# A minibinder at the helix and loop surface of DivK

The target was the polar-differentiation response regulator DivK from Planctomycetia, possibly just one domain of it: MASPPSRSPDAPARNSRVLIVDDNKDLALSLARLLSILGYEVRTEFDGARGIEAAREFQPRAILLDIGLPRIDGYQVARTLRDEGLNMLIIAISGYGQEEDRRRSQQAGMDHHVTKPVDVKTIASLIGDPA

The starting design was a 64-residue minibinder: MLILVLEIEMDDEEFDDLLEELAEIFNSGYYPDEDDITILYSGNTKVIAKKDGNTFTFSIYTDD

A model of the two together, with the target as the first chain:
């Protein structure tokens, strides 16, 4: 009896939904279009509070999360989601010259931390095929 | 400062459609592809799309 007693709630690991949370609107929208070409269903939010709300509503497979968000930064977003029991993949993206401590990212519950510049194919490999 | 890169294979129609979508995001025109290079910009953000046969590279830059 090694199997879990029931399937994962929301089993969203196989869905194609990706949430981008980044206050740079042109970048976020451009990245969303590029990911859409790769087959993902993408939603964008431009601040941490809206990102948290969208994570609840949209139930994405993965969140691409800018760390340097104003007011509620990416670490706070990740901690909030994990405190609520949300287990989607969180990929933190830090800006140039703002490299972050891997321990801090891990402690906030982030699964991966990527420093700009970001290869979109690398992001896609971390998320997994949209299938 | 380079922020993001995508290299991907697509046909010319897919590429033209993507450029139109990106241009709408940037509310900007783009230059004819004389050297297989297209540049889009808005404020502090610039996208360079380079075509090499059926392989296309998108690079996004910002001044942040």
């Amino acid at each position: 009896m090694a199997s879990p007693p029931s399937r994962s709630p929301d089993a969203p690991a196989r869905n194609s939904r990706v949430l981008i949370v980044d206050d740079n609107k042109d970048l976020a929208l451009s990245l969303a279009r590029l990911l859409s070409i790769l087959g993902y269903e993408v939603r964008t939010e431009f601040d941490g509070a809206r990102g948290i709300e969208a994570a609840r509503e949209f139930q994405p497979r993965a969140i691409l999360l800018d760390i340097g968000l104003p007011r509620i930064d990416g670490y706070q977003v990740a901690r909030t989601l994990r405190d609520e029991g949300l287990n989607m993949l969180i990929i933190a993206i830090s800006g140039y010259g703002q490299e972050e401590d891997r321990r801090r990212s891990q402690q906030a519950g982030m699964d991966h931390h990527v420093t700009k510049p970001v290869d979109v194919k690398t992001i896609a490999s971390l998320i997994g095929d949209p299938a | 400062m380079l922020i993001l890169v995508l290299e991907i294979e697509m046909d010319d129609e897919e590429f033209d459609d993507l450029l139109e979508e990106l241009a709408e995001i940037f509310n900007s025109g783009y230059y004819p592809d004389e050297d297989d290079i297209t540049i889009l910009y808005s404020g502090n953000t610039k996208v360079i799309a380079k075509k090499d046969g059926n392989t296309f590279t998108f690079s996004i830059y910002t001044d942040d």

The site had two neighbouring parts. One was a target helix carrying D26, L27, L29, S30, L31, R33, L34, I37 and L38. The other was the stretch from K116 to K121, with Y96 nearby. The binder laid its first strand along that stretch, forming backbone hydrogen bonds with target V118 and V120, and brought its first helix and other strands against the target helix.

All structures and binding effects here were inferred by computation, and none was observed experimentally. Every substitution was made in the binder, and each mutant was compared with its parent, the best design up to that point.

## The first strand and the core behind it

For the L2H+I25M+F26M mutant, the interface was predicted to bind worse. In the parent, binder L2 rested on target P117 and binder I25 on target L29, while binder F26 only grazed target S30. The mutant, which also carried D63Q away from the interface, could not be placed reliably, so no single substitution could be blamed.

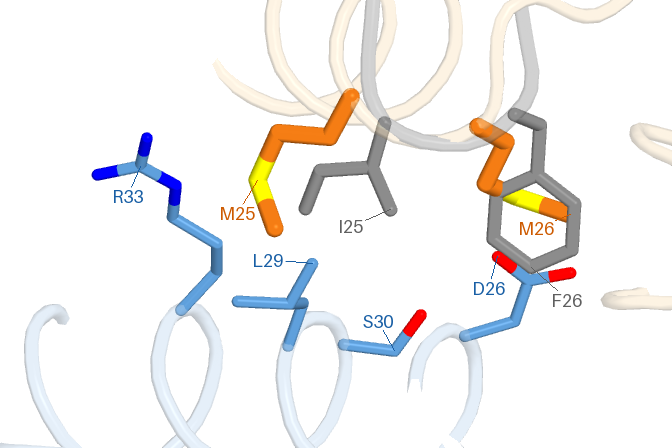
I25M and F26M are overlaid on the parent's pose near target D26, L29, S30 and R33, with old side chains gray, new ones orange and target residues blue. Here and below, any dashes link polar atoms that lie close in one sampled model; the text follows the consensus of the predictions, so the two can differ.

L2I+L4I+V5N+F58I came out about equivalent to the parent in predicted binding. Binder I2 still met target P117, and I4 exchanged target V120 for L27 and S30 while keeping L31. Binder I58 gave up the contact with target L34. N5 preserved the hydrogen bonds to target V118 and V120, as one might expect of bonds made by the main chain.

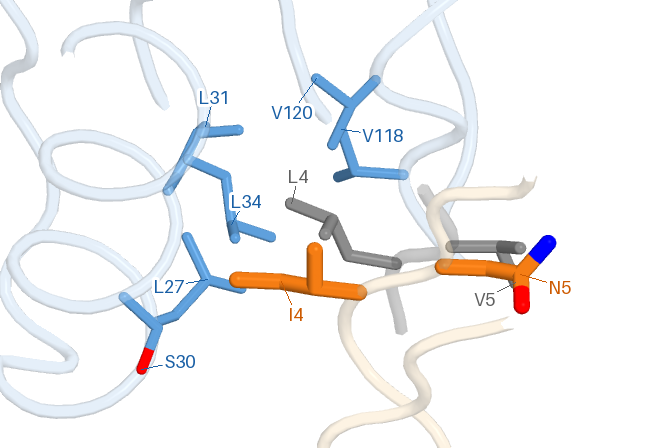
L4I and V5N are shown with target L27, S30, L31, L34, V118 and V120.

I60L was predicted to be highly beneficial for binding. On the binder's fourth strand, isoleucine had only brushed target L27, S30 and L34, whereas leucine packed against L27. Binder L4 also gained contacts with target S30, L34 and V118. Leucine branches one carbon farther from the backbone than isoleucine, and that change of shape may have let the neighbouring strand settle more snugly. This mutant became the parent.

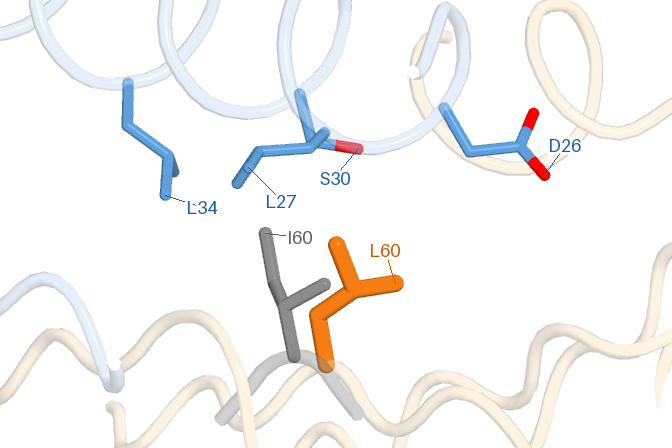
I60L is shown with target D26, L27, S30 and L34.

In the model, I3Y+L4F+V5R+L18F appeared to leave the binder far worse at binding. Binder Y3 added a hydrogen bond to target D22, but F4 lost target L27, R5 no longer packed on target D119, and F18 kept the same partners. Elsewhere, binder S42 replaced T45 as the hydrogen-bond partner of target D26, and binder F26 lost contact with that aspartate. The larger side chains may have disturbed a close fit.

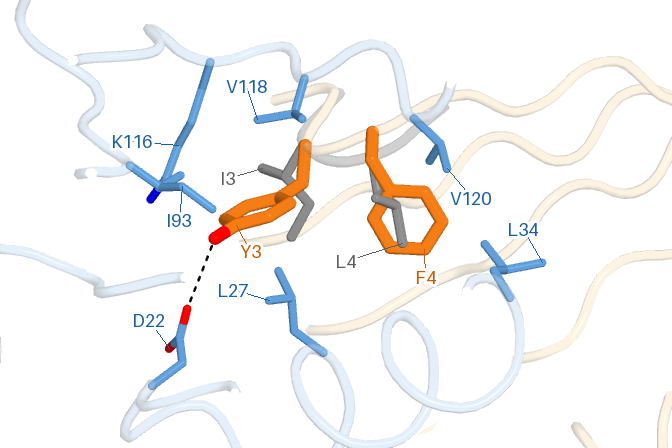
L4F and I3Y are shown with target D22, L27, L34, I93, K116, V118 and V120.

## Around target L34, I37 and D26

Under I8F+L18I, predicted affinity went down. Binder F8, on the first strand, reached target I37 as well as L38. On the binder helix, however, L18 had covered target R33, L34 and I37, and isoleucine reached only I37. That reduced coverage was a plausible cost, although the two substitutions were not tested separately.

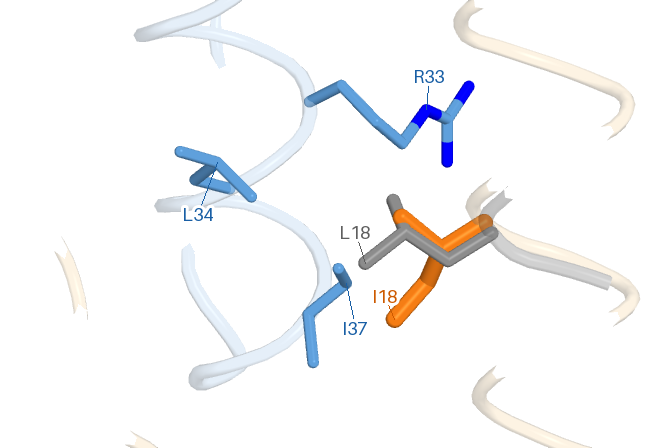
L18I is shown with target R33, L34 and I37.

The L6F+L18Q mutant was predicted to be strongly affinity-lowering. Binder F6 kept target L34 and V120 and gained I37 and L38, while Q18 retained only I37. The whole pose shifted, taking binder L2 off target P117 and binder L4 off target L27 and S30. A bulky ring and a polar amide together seemed a poor match for this aliphatic patch.

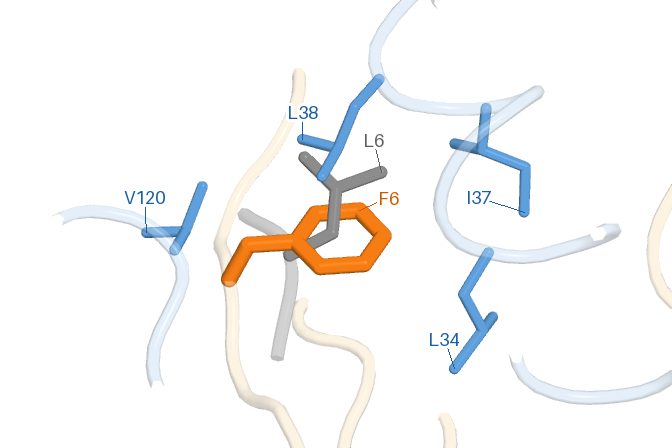
L6F is shown with target L34, I37, L38 and V120, with the parent laid onto the mutant's pose.

With T45V, the interface was predicted to bind far worse. Threonine and valine are nearly the same shape, so this was an unusually clean comparison. On the binder's third strand, T45 had hydrogen-bonded to target D26, and valine still packed there but had no hydroxyl to offer. Binder L4 also lost target S30 and V118. The likely lesson was that a carboxylate covered by the binder needs a polar partner.

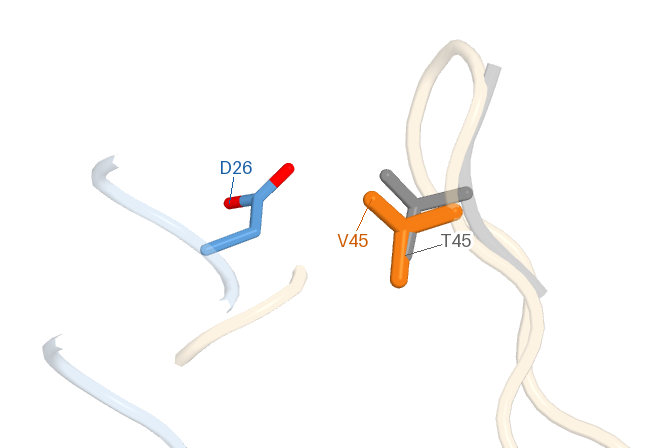
T45V is shown with target D26.

## The start of the first strand and the binder helix

I3R+L4V+F26W+F58Y came out much weaker than the parent in predicted binding, and no dependable pose emerged. Binder I3 had lain against target L27 and K116, so arginine could have put a positive charge beside a lysine. Valine shortened the widely connected binder L4, while the rings facing target D26 and L34 both grew. Any of these could have contributed.

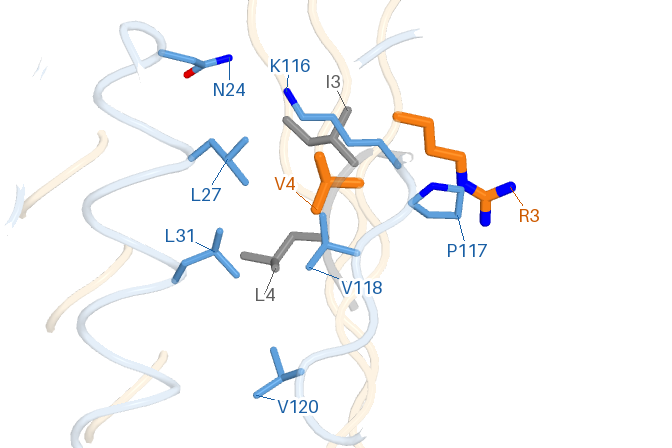
L4V and I3R are shown with target N24, L27, L31, K116, P117, V118 and V120.

M1Q+I3L was likely neutral for predicted binding. Binder Q1 lost the packing on target Y96. Binder L3 lost target L27 and K116 but kept its backbone bond to V118, and binder L60 also came away from L27. These side-chain contacts therefore looked dispensable in this setting.

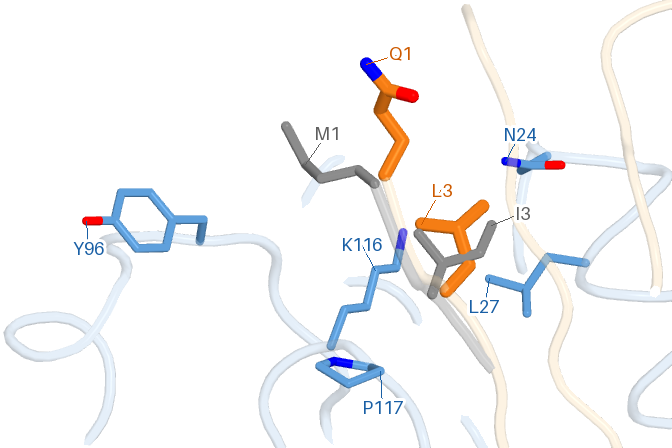
I3L and M1Q are shown with target N24, L27, Y96, K116 and P117.

In the model, M1V+I3W+E7D+I25F appeared to leave the binder much worse at binding. Binder V1 and W3 kept their predecessors' partners, and D7 kept the backbone bond to target K121. Binder F25, though, only skimmed target L29, where isoleucine had packed. Binder V5, L18 and L60 lost target D119, L34 and L27, respectively. The new aromatic rings may have loosened the fit, but the contacts did not single out a cause.

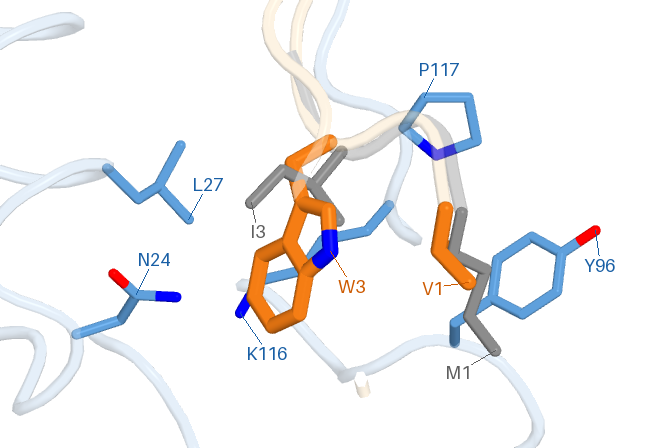
I3W and M1V are shown with target N24, L27, Y96, K116 and P117.

Under V5M+E21W, predicted affinity went up. Binder M5 kept the backbone bonds to target V118 and V120 and the packing on D119. On the binder helix, W21 gave up a salt bridge with target R33 and spread over L29, S30 and R33. Binder F58 gained target S30, while binder L18, I25 and L60 lost target L34, L29 and L27, respectively. Either the broad indole or the longer methionine could have helped. Both were carried into the new parent.

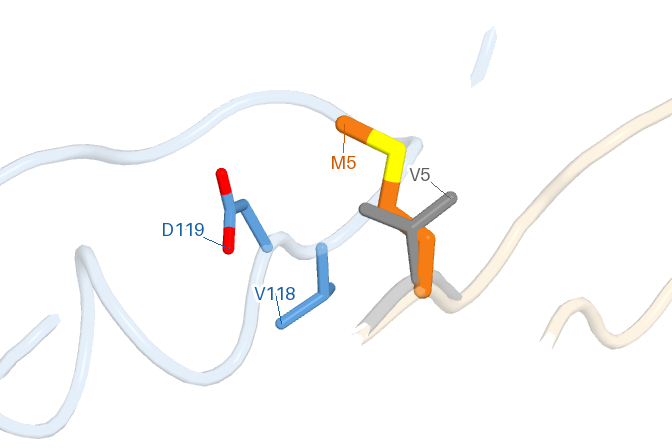
V5M is shown with target V118 and D119.

The I3F+L6V+M10A+L18A mutant was predicted to be strongly affinity-lowering, and its position on the target was uncertain. Binder L6 had packed on target L34 and V120, and binder M10 and L18 on target I37. Shortening them together probably uncovered much of that hydrophobic surface, though the added ring at position 3 might also have mattered.

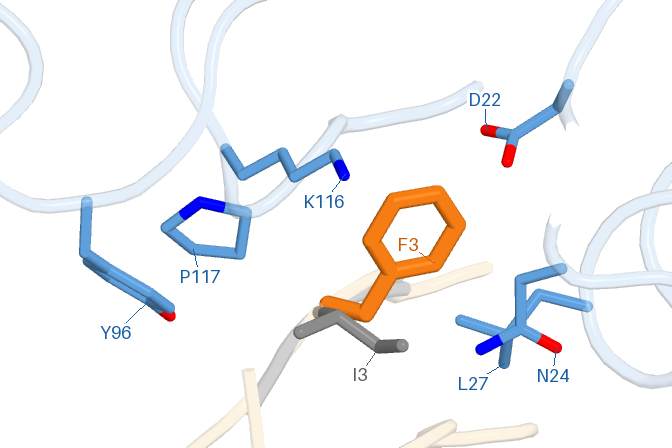
I3F is shown with target D22, N24, L27, Y96, K116 and P117.

For M1S+I3L+T38V+F58V, the interface was predicted to bind far worse. Binder S1 still touched target Y96, L3 kept only its backbone bond, and position 38 had no stable target contact before or after. Binder V58 held target L34 but lost S30. Since I3L and F58I had each appeared in neutral mutants, these modest contact changes did not explain so large a drop.

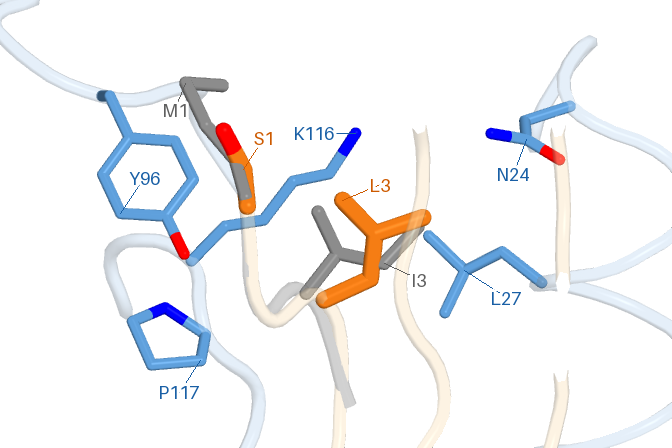
I3L and M1S are shown with target N24, L27, Y96, K116 and P117.

## The rim near target D26, R33 and Y96

F26L came out weaker than the parent in predicted binding. Both side chains packed on target D26, but the surroundings rearranged. Binder W21 and F58 lost target S30, and binder M10 lost target I37, while binder L18, L22 and I25 picked up contacts along the target helix. The phenyl ring may have helped to seat the binder helix, an effect that a list of its own partners would miss.

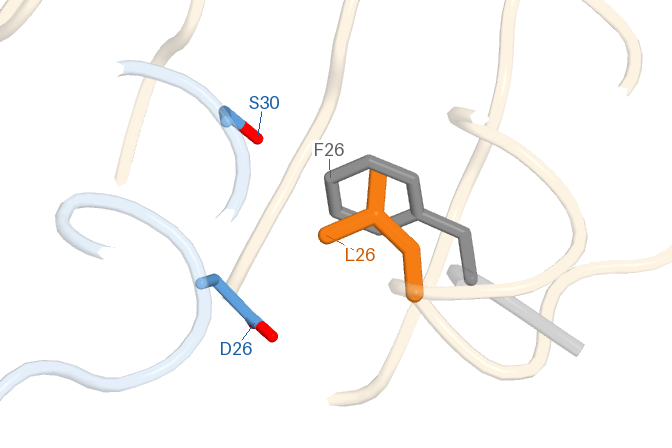
F26L is shown with target D26 and S30.

D17E was likely neutral for predicted binding. Aspartate on the binder helix had only grazed target R33, and the longer glutamate did the same. An opposite charge was nearby, but the extra reach produced no salt bridge.

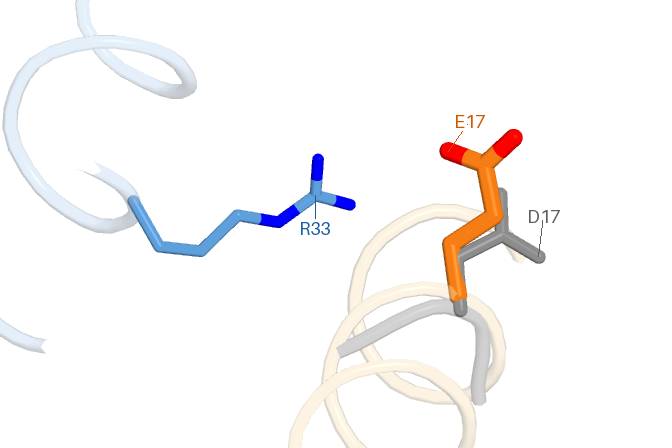
D17E is shown with target R33.

In the model, L2M+L4I+M10D+W21D appeared to leave the binder far worse at binding, with no reliable pose. Binder L2 had met target Y96 and P117, and L4 had sat at the centre of the site. The aspartates replaced binder M10, against target I37, and W21, against target L29, S30 and R33. A charge facing I37 seemed a likely liability, but it was not isolated.

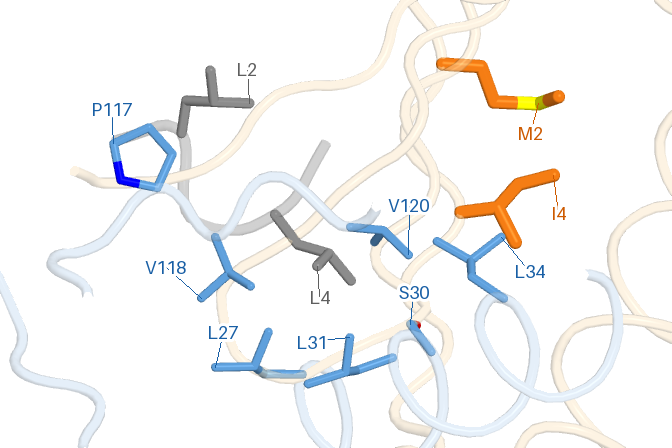
L4I and L2M are overlaid on the parent's pose near target L27, S30, L31, L34, P117, V118 and V120.

Under I3Y+F26I+F58L+L60M, predicted affinity went down sharply. Binder Y3 lost target K116, L58 retreated from target S30 and L34, and M60 packed on S30. Binder I26 still met target D26, but binder W21 lost target L29 and S30, and binder L2 lost its backbone bond to target Y96. The rearrangement along the helix resembled that of F26L, so removing that ring may have been part of the cost.

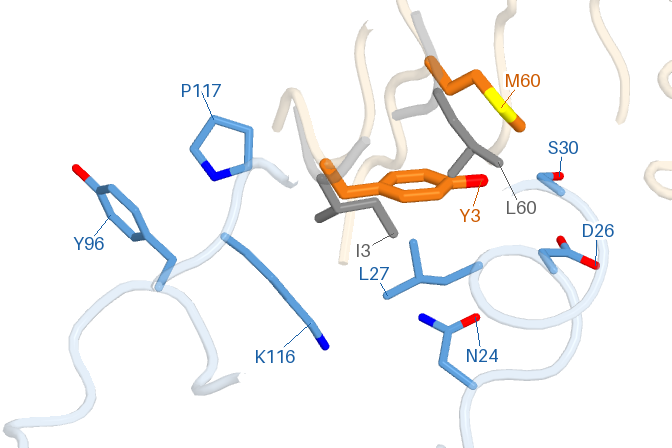
I3Y and L60M are shown with target N24, D26, L27, S30, Y96, K116 and P117.

The M1F mutant was predicted to be affinity-preserving. Methionine had packed on target Y96, and phenylalanine made no lasting contact, despite the chance to pair aromatic rings. As with M1Q, the binder's first side chain seemed to contribute little.

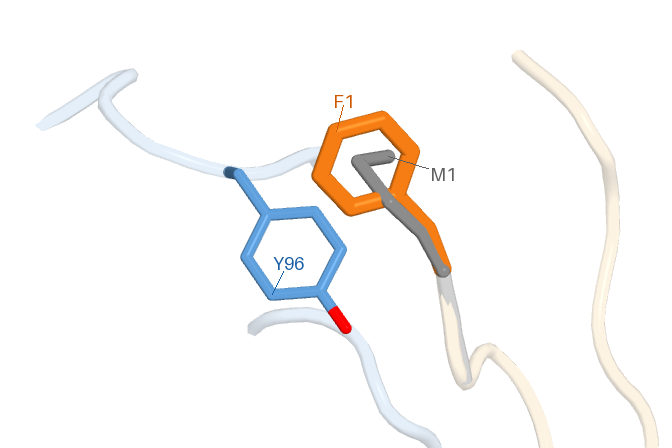
M1F is shown with target Y96.

For I3L+D17E+W21D+F56M, the interface was predicted to bind better. Binder L3 kept only the backbone bond to target V118, and E17 and M56 made no sustained target contact. Binder D21 gave up target L29 and S30 but formed a salt bridge with R33. Binder I25 regained target L29, while binder F58 lost target S30. Restoring the charge pair while keeping L29 covered was a plausible explanation, but W21D had also appeared in an unfavourable mutant, and no substitution here could take sole credit. All four were kept.

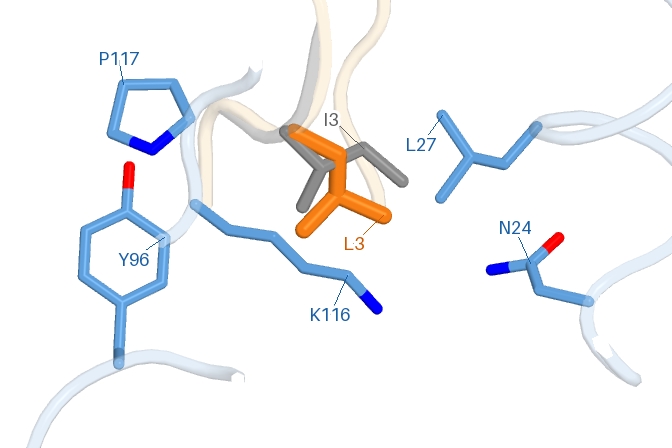
I3L is shown with target N24, L27, Y96, K116 and P117.

## The interface as a whole

That mutant was the best design overall, with a confidently modelled interface and predicted binding far better than at the start. It differed from the starting design by I3L+V5M+D17E+E21D+F56M+I60L.

Its sequence was: MLLLMLEIEMDDEEFDELLEDLAEIFNSGYYPDEDDITILYSGNTKVIAKKDGNTMTFSLYTDD

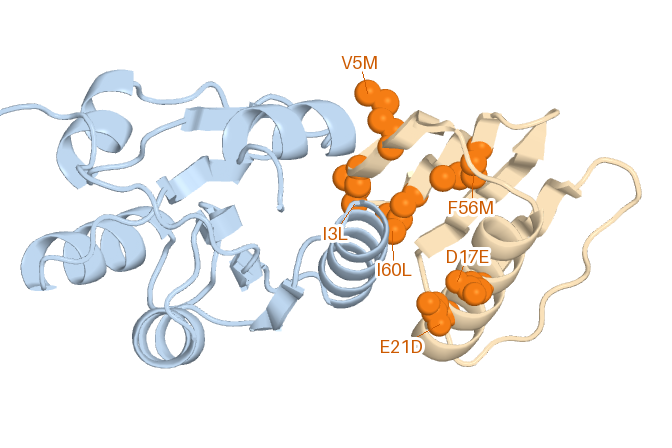
The whole final complex is shown with the target pale blue, the binder pale orange and the side chains that differ from the start as orange spheres.

The predictions favoured a binder strand paired with target V118 and V120 through the backbone of positions 3 and 5, with further backbone bonds from position 2 to target Y96 and from position 7 to target K121. Medium-sized hydrophobic side chains carried the packing. Binder L4 sat among target L27, S30, L31, L34, V118 and V120, with L6 on L34 and V120, I8 on L38, M10 and L18 on I37, and I25 on L29. Leucine was strongly preferred to isoleucine at binder position 60.

Around target D26, the predictions favoured the hydroxyl of binder T45 and the ring of binder F26, each supported by a single substitution. Binder position 21, facing target R33, accommodated either an acid or a tryptophan, and the best design had aspartate. Positions 1 and 17 tolerated some change.

The clearest things to avoid were removing that hydroxyl or that ring. Mutants with aromatic or charged residues at binder position 3, or with replacements for L6, M10 or L18, were also consistently predicted to bind worse, although those substitutions always came in combinations.